# Fitting a minibinder to a DUF4825 protein

How does a small helical protein grip a surface where rings and charges sit side by side? The target, a DUF4825 domain-containing protein from Bacillota, presents loops that mix prolines and tryptophans with acidic and basic groups. A partner has to cover the greasy parts without cutting unpaired charges off from water.

The target sequence: MNADNYKISTLPYIENASNEIMEKYNIKAQYETEPPHGDSIYSISIKGKALPFWIYGRDVTFIGNSMVMVESVRCKTWDPIETIIIDLENEVYASLKEWYTDISFVNNRIELSNQVVKMDKRILNNFENLEWISF

The starting 70-residue binder: NPYYDEMGIPPHAQKLIDAAFEAAEKVAKRGSEEEGDALAEELARKNEKYIPYEELLIMLRYFILMARRR

A model of the two together, with the target as the first chain:
């Protein structure tokens, strides 16, 4: 079992945060706006490249040493929120097409669920079938 | 709040929306899950003239969830 590939670490707030992965991949977040009574929204760059979406600066979840999941928003839109996985090393991202509020590693698999919107739990077994987009 | 201004939400509506979140915070602290869901639906319906119903509903439900977790 290669458990090291799925070590999950969640950063509850990206504001003024720094860790080894953020430094390695030059992950920068710039405050853009804040919905009333909501969490701050940031534009993001990775390895000096601006990504074409904004993220909530909350629950930024690192998977292994080179992947991160974020809650994306289209600029200046209320909904829908989509969870995006970013492969930092290969400079690609893929939308998971749904918004997941909870991400965990259970039984050697990534489990995704949402406590706000009723939906079935999703098991993410591998990343090969995702619709990767280069940035 | 610049977000309100960007969306074209007039000042009186901003106050109504703020009051909705104040009520949501109270139900997060003192109400059941069912009471929280019901209140979020009620508040989203009341204010759908200013923020689309589904968007405000999700904002309120997330706010309640996070207020309970903190």
């Amino acid at each position: 079992m290669n458990a090291d590939n799925y070590k999950i670490s969640t950063l509850p707030y990206i504001e003024n945060a720094s860790n080894e992965i953020m430094e390695k991949y030059n992950i920068k977040a710039q405050y853009e706006t804040e919905p009333p009574h909501g969490d701050s929204i940031y534009s993001i760059s990775i390895k000096g490249k601006a990504l074409p979406f904004w993220i909530y600066g909350r629950d930024v979840t690192f998977i292994g040493n080179s992947m991160v999941m974020v809650e994306s928003v289209r600029c200046k839109t209320w909904d829908p929120i989509e969870t995006i996985i970013i492969d930092l090393e290969n400079e690609v991202y893929a939308s998971l097409k749904e918004w997941y509020t909870d991400i965990s590693f259970v039984n050697n698999r990534i489990e995704l669920s949402n406590q706000v919107v009723k939906m079935d739990k999703r098991i993410l077994n591998n990343f090969e079938n995702l619709e990767w987009i280069s940035f | 709040n610049p977000y309100y201004d960007e969306m074209g939400i007039p000042p009186h509506a901003q106050k109504l929306i703020d009051a909705a979140f104040e009520a949501a915070e109270k139900v997060a602290k003192r109400g059941s899950e069912e009471e929280g869901d019901a209140l979020a639906e009620e508040l989203a319906r009341k204010n759908e003239k200013y923020i689309p119903y589904e968007e405000l509903l999700i904002m309120l439900r997330y706010f309640i969830l996070m207020a309970r977790r903190r």

Nobody measured binding here; all structures and outcomes are computed predictions. Each mutant carries one or two swaps and is compared with the parent, the best design so far.

## Around the target's Pro35, Pro36 and His37

Binder Phe21 rests against target His37, so what does F21E do? It is predicted to be severely damaging. No reliable bound arrangement emerges, perhaps because a charged side chain cannot replace the ring's flat, nonpolar face.

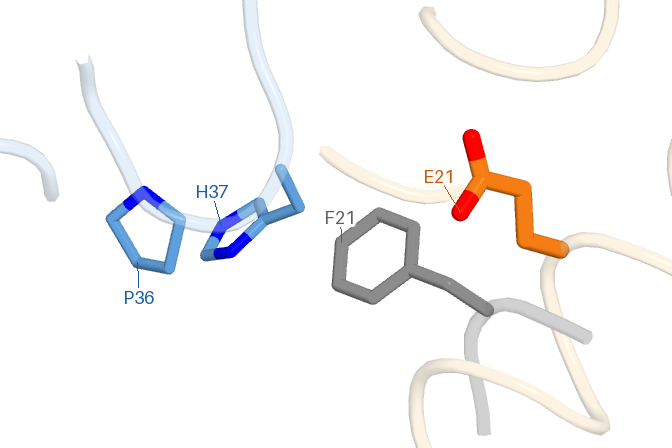
F21E beside target Pro36 and His37, with the old side chain gray, the new one orange and target residues blue. The close-ups each come from a single predicted structure, whose polar contacts are dashed; the text goes by what most predictions agree on, which may be fewer bonds.

What about Y3R with I17R? Binder Tyr3 lies across target Thr33 to Pro36 and Trp78, while binder Ile17 grazes target His37. The pair is predicted to be very damaging. The binder cannot be placed with confidence, and either arginine could be responsible.

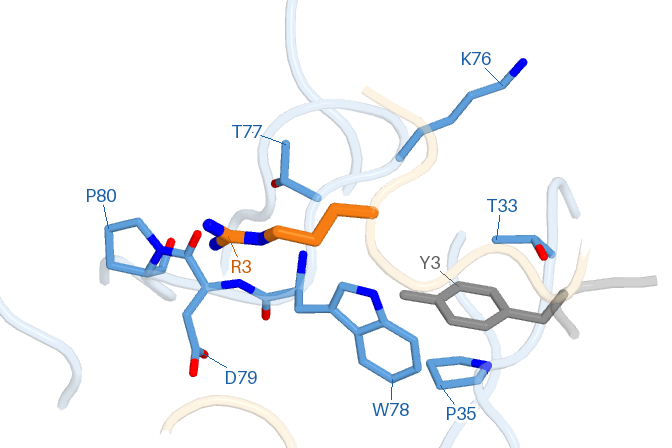
Y3R laid onto the parent's pose, near target Thr33, Pro35 and Trp78.

## Along the binder's fourth helix

Binder Arg61 touches target Val116 and hydrogen-bonds to its backbone. How does R61Y fare? The prediction is that it is damaging. Tyrosine only skims the valine, and binder Arg69 loses its salt bridge to target Asp102. These losses seem to outweigh a new hydrogen bond from binder Tyr62 to target Asp39.

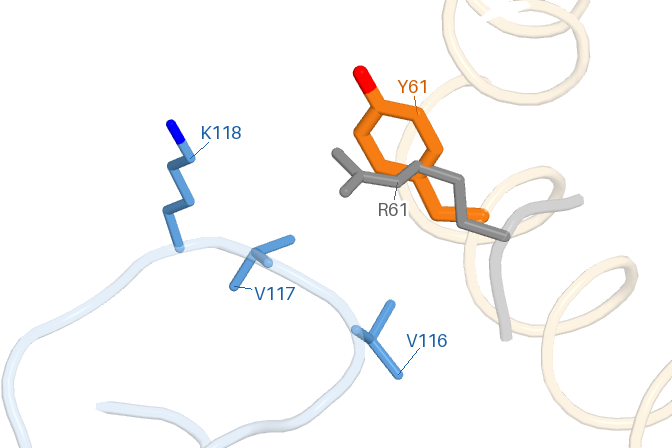
R61Y next to target Val116, Val117 and Lys118.

What follows from D5E and F63Y, when binder Asp5 has no lasting target contact and Phe63 meets target His37? The swaps are predicted to be tolerated, with no clear gain, so the parent stays. Binder Tyr63 keeps the histidine contact, probably because it keeps the ring, though binder Tyr62 loses its hydrogen bond to target Arg58.

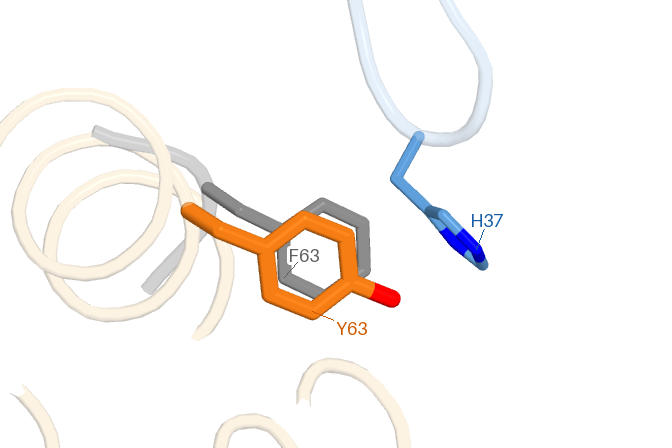
F63Y against target His37.

## Between the target's prolines and Trp78

Binder Tyr3 spans the target's prolines and Trp78, whereas binder Ala38 makes no steady contact. What do Y3W and A38K bring? Together they are predicted to be advantageous, and this mutant becomes the parent. Binder Trp3 keeps the tyrosine's partners and adds target Ile41, plausibly thanks to its larger ring system. Elsewhere in the binder, Lys38 finds no partner, Arg70 reaches target Tyr13, and Met7 leaves target Trp78.

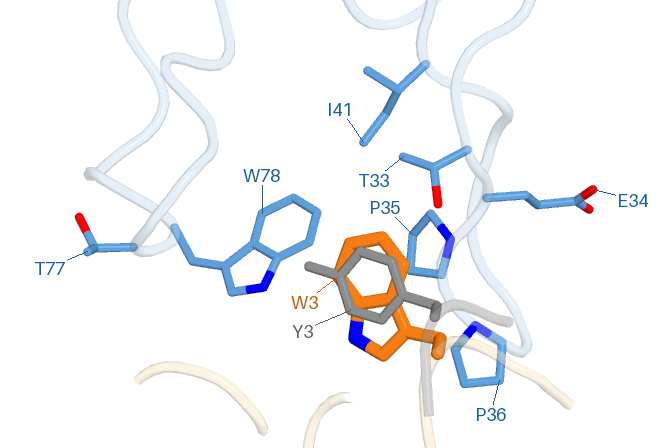
Y3W among target Thr33 to Pro36, Ile41 and Trp78.

What if W3Y alone replaces the ring that touches target Ile41? The reversal is predicted to be damaging. Tyrosine holds target Thr33 to Pro36 but misses Ile41 and Trp78. Because binder Lys38 remains, this comparison isolates a benefit from the tryptophan.

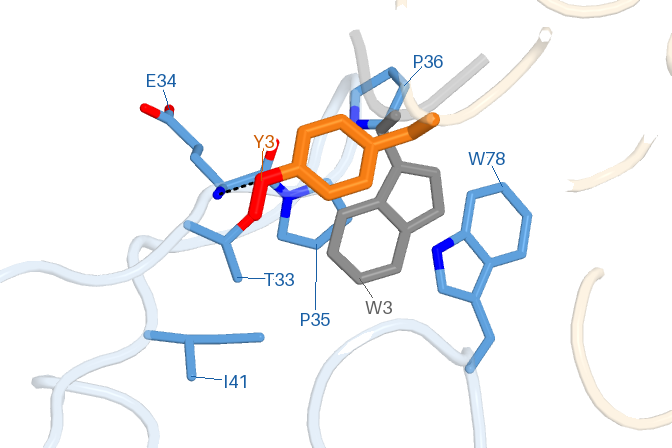
W3Y near target Pro35, Pro36, Ile41 and Trp78.

How does W3I, at that same broad contact, combine with L65R, where leucine meets target Gln115? This mutant is also modelled as damaging. Binder Ile3 reaches only target Pro36. Binder Arg65 gains a salt bridge to target Asp102, apparently too little to offset the lost coverage.

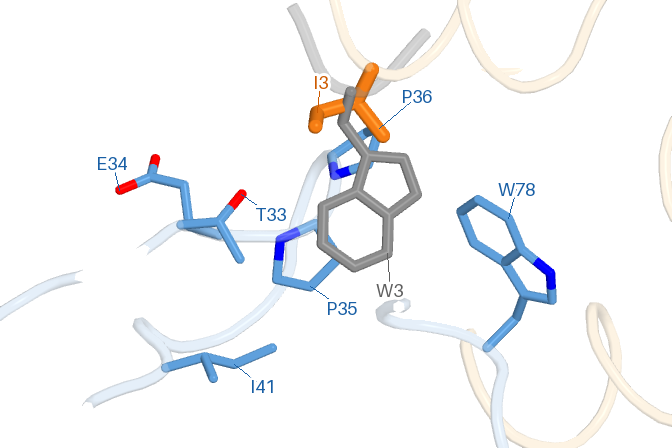
W3I facing target Thr33 to Pro36, Ile41 and Trp78.

## Target Trp99 and the Trp78 loop

Binder Asn1 touches target Pro36, and binder Ile58 sits against target Trp99 and Val117. What happens with N1L and I58W? The predicted effect is strongly damaging. Both positions keep their partners, and binder Trp58 adds target Pro80 and Val116, while binder Arg70 leaves target Tyr13. Crowding is possible, but the contacts do not explain so large a drop.

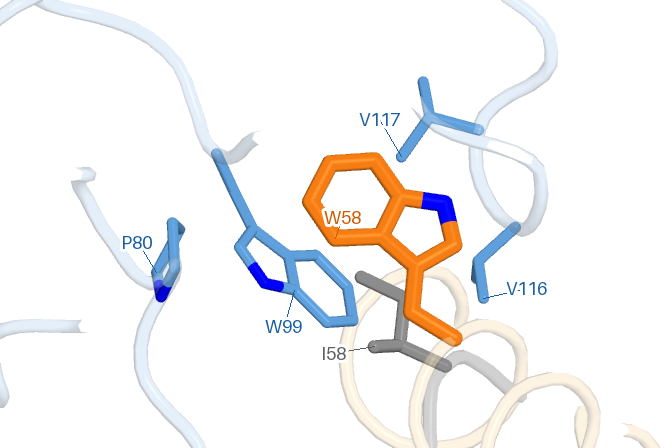
I58W among target Pro80, Trp99, Val116 and Val117.

In the parent, binder Glu55 and Met59 only brush target Trp78 and Pro36, respectively. Where do E55K and M59N lead? They are predicted to be advantageous, and both are carried forward. Binder Lys55 forms a salt bridge with target Asp79 and a hydrogen bond to the backbone of target Thr77. Both new residues, along with binder Met7 and Phe21, now settle against target Trp78. Replacing a negative charge with a positive one near an aspartate probably helps, though neither swap is tested alone.

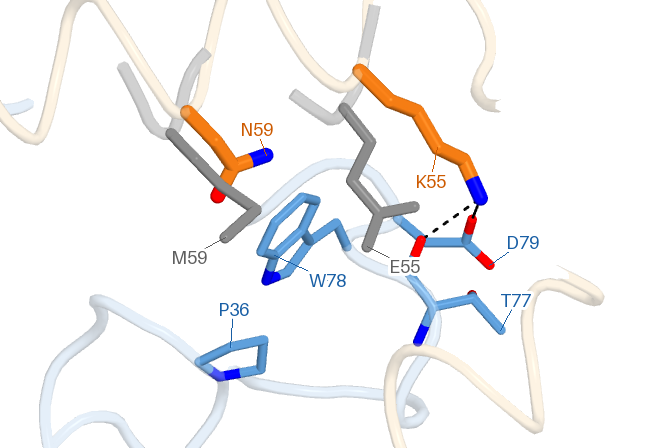
E55K and M59N with target Pro36, Thr77, Trp78 and Asp79.

What comes of F21D with Y62R? Binder Phe21 now touches target His37 and Trp78; binder Tyr62 hydrogen-bonds to target Arg58 and leans on target Trp99 and Val116. The combination is predicted to be highly damaging. No dependable complex emerges, echoing the earlier acid at position 21, although Y62R may contribute.

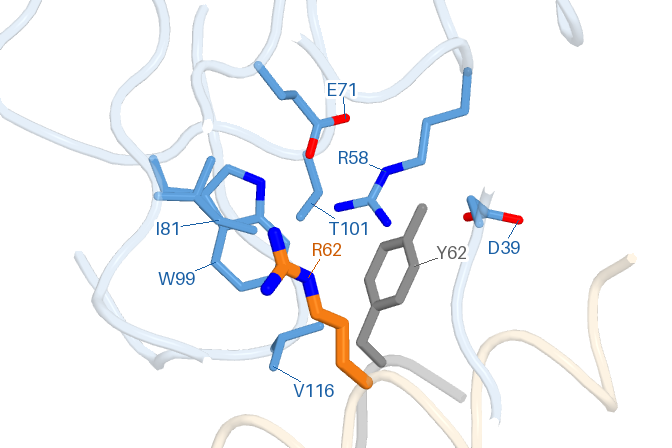
Y62R laid onto the parent's pose, near target Asp39, Arg58, Trp99 and Val116.

Binder Lys55 engages target Thr77, Trp78 and Asp79, so how does K55H compare? It is predicted to be severely damaging. Histidine still touches target Trp78 and hydrogen-bonds to its backbone, but the salt bridge is gone. A shorter, mostly neutral side chain seems a poor partner for the aspartate.

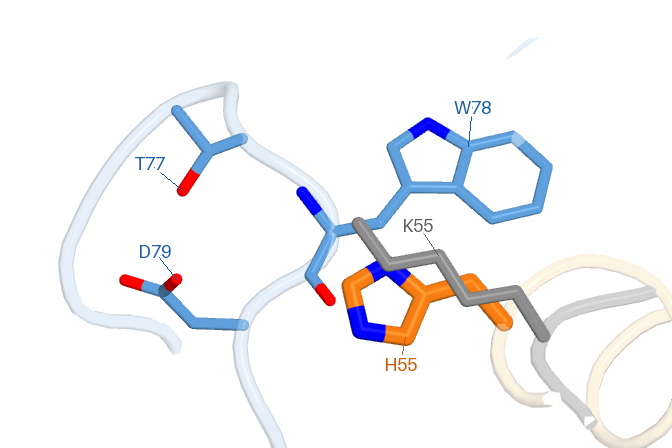
K55H beside target Thr77, Trp78 and Asp79.

## The interface's edges and the helix behind

Binder Met66 grazes target Asp59, while binder Arg70 hydrogen-bonds to target Tyr13 and pairs with target Asp39. What do M66R and R70Y change? The prediction is a very damaging one. Binder Arg66 forms salt bridges with both aspartates, and binder Tyr70 touches target Pro12 and hydrogen-bonds to target Asp59. These reasonable-looking contacts leave the result unexplained.

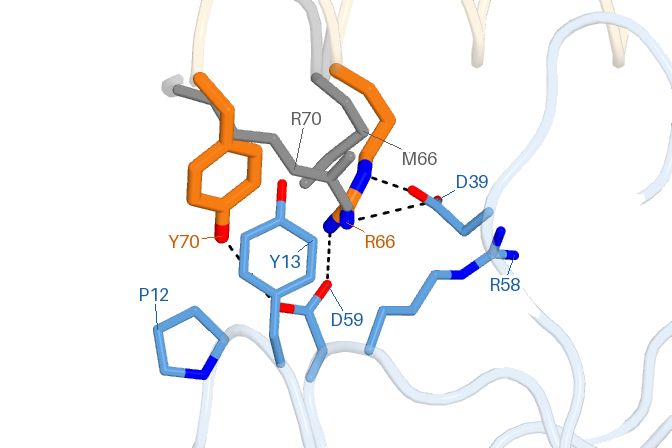
M66R and R70Y near target Pro12, Tyr13, Asp39, Arg58 and Asp59.

With binder Ile51 and Asn59 both against target Trp78, what is the effect of I51V and N59Y? They are predicted to be damaging. Both positions keep that contact, and binder Tyr59 hydrogen-bonds to target Tyr56. However, binder Ile58 and Leu65 part from target Trp99 and Gln115, suggesting that the fourth helix sits differently.

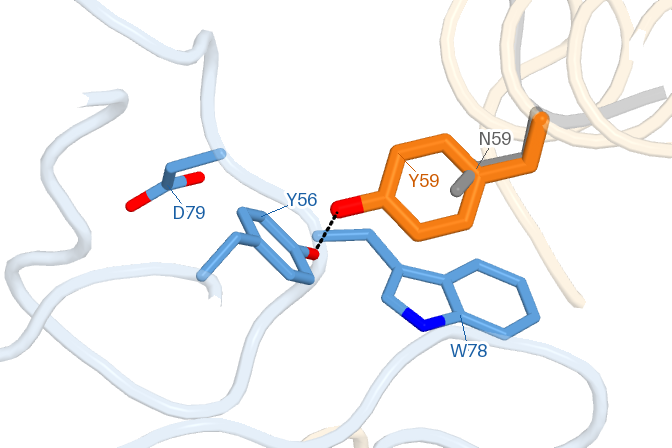
N59Y near target Tyr56, Trp78 and Asp79.

Binder Gly36, in the third helix, has no steady contact with the target. What does G36L do? It is predicted to be advantageous and joins the parent. Leucine makes no steady contact either, but binder Tyr62 and Arg69 gain hydrogen bonds to target Asp39 and Gln115, while binder Leu65 and Arg70 lose some packing. Leucine favors helices more than glycine does and may steady the fold, an idea the contacts cannot confirm.

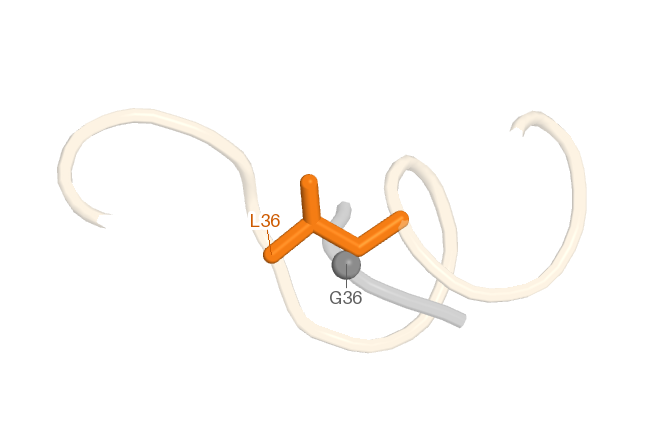
G36L, with no target residue close enough to draw.

## Both sides of target Trp78

Binder Glu6 lies against target Lys76 and Thr77, and binder Lys55 pairs with target Asp79. How do E6R and K55R turn out? Together they are predicted to be strongly damaging. Binder Arg55 hydrogen-bonds to the backbone of target Trp78 and makes no salt bridge, binder Arg6 scarcely reaches target Lys76, and binder Trp3 loses target Thr33 and Lys76. Arginine may have an unsuitable shape at 55, be repelled by the target's lysine at 6, or both.

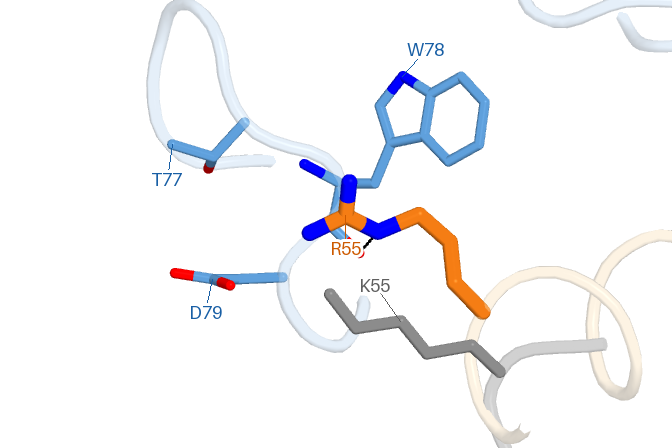
K55R alongside target Thr77, Trp78 and Asp79.

What about W3E with R61V? Binder Trp3 covers the target's proline patch and hydrogen-bonds to target Thr33, while binder Arg61 touches target Val116. This mutant is predicted to be severely damaging. It has no convincing placement, consistent with the earlier charged swap at position 3, though neither was tested alone.

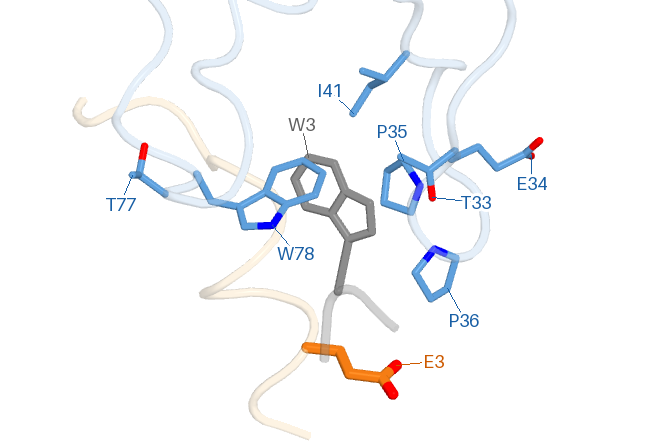
W3E among target Thr33 to Pro36, Ile41 and Trp78.

Binder Phe21 contacts target His37 and Trp78, and binder Arg70 pairs with target Asp39. What results from F21Y and R70S? The pair is predicted to be very damaging. Binder Tyr21 keeps the histidine but loses the tryptophan, Ser70 has no steady partner, and binder Trp3 and Glu6 leave target Lys76. The added hydroxyl, the missing salt bridge or both could be the cause.

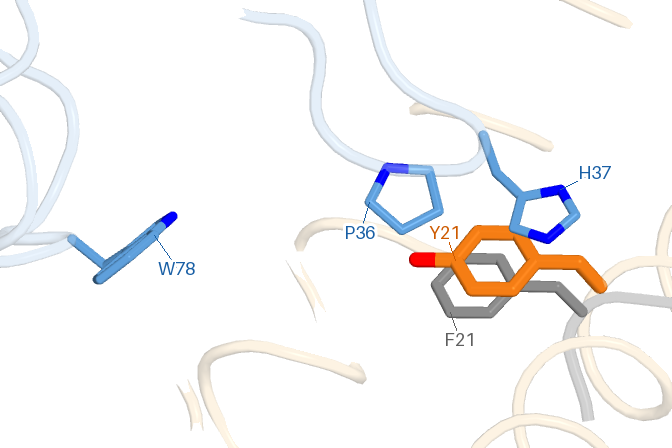
F21Y near target Pro36, His37 and Trp78.

## The whole interface

The best design carries Y3W, G36L, A38K, E55K and M59N. Together they are predicted to be highly advantageous over the start, with a confidently modelled interface.

Its sequence: NPWYDEMGIPPHAQKLIDAAFEAAEKVAKRGSEEELDKLAEELARKNEKYIPYEKLLINLRYFILMARRR

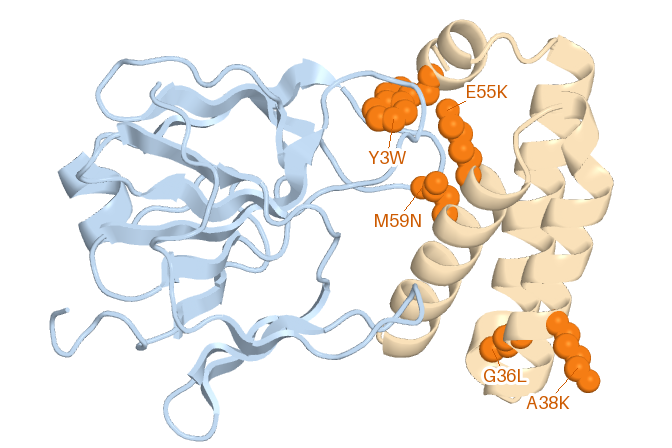
The final complex, with the target pale blue, the binder pale orange and side chains that differ from the start as orange spheres.

The predictions favor a binder that covers the target's prolines and surrounds its Trp78. The clearest preferences are tryptophan at binder position 3, stretching to target Ile41; phenylalanine at 21, against target His37 and Trp78; and lysine at 55, paired with target Asp79. Asparagine at 59 accompanies that lysine, and leucine at 36 seems to help indirectly.

Along the rest of the binder, the favored model keeps Ile58 and Tyr62 against target Trp99, Arg61 beside target Val116, and Arg70 paired with target Asp39. Position 63 accepts either phenylalanine or tyrosine.

The predictions disfavor acids at binder position 21, smaller or charged residues at 3, histidine at 55 and tyrosine at 61. Mutants with arginine at 55 or large rings at 58 or 59 also fare poorly, though each carries a second swap. Extra contacts alone are an unreliable guide to predicted binding at this site.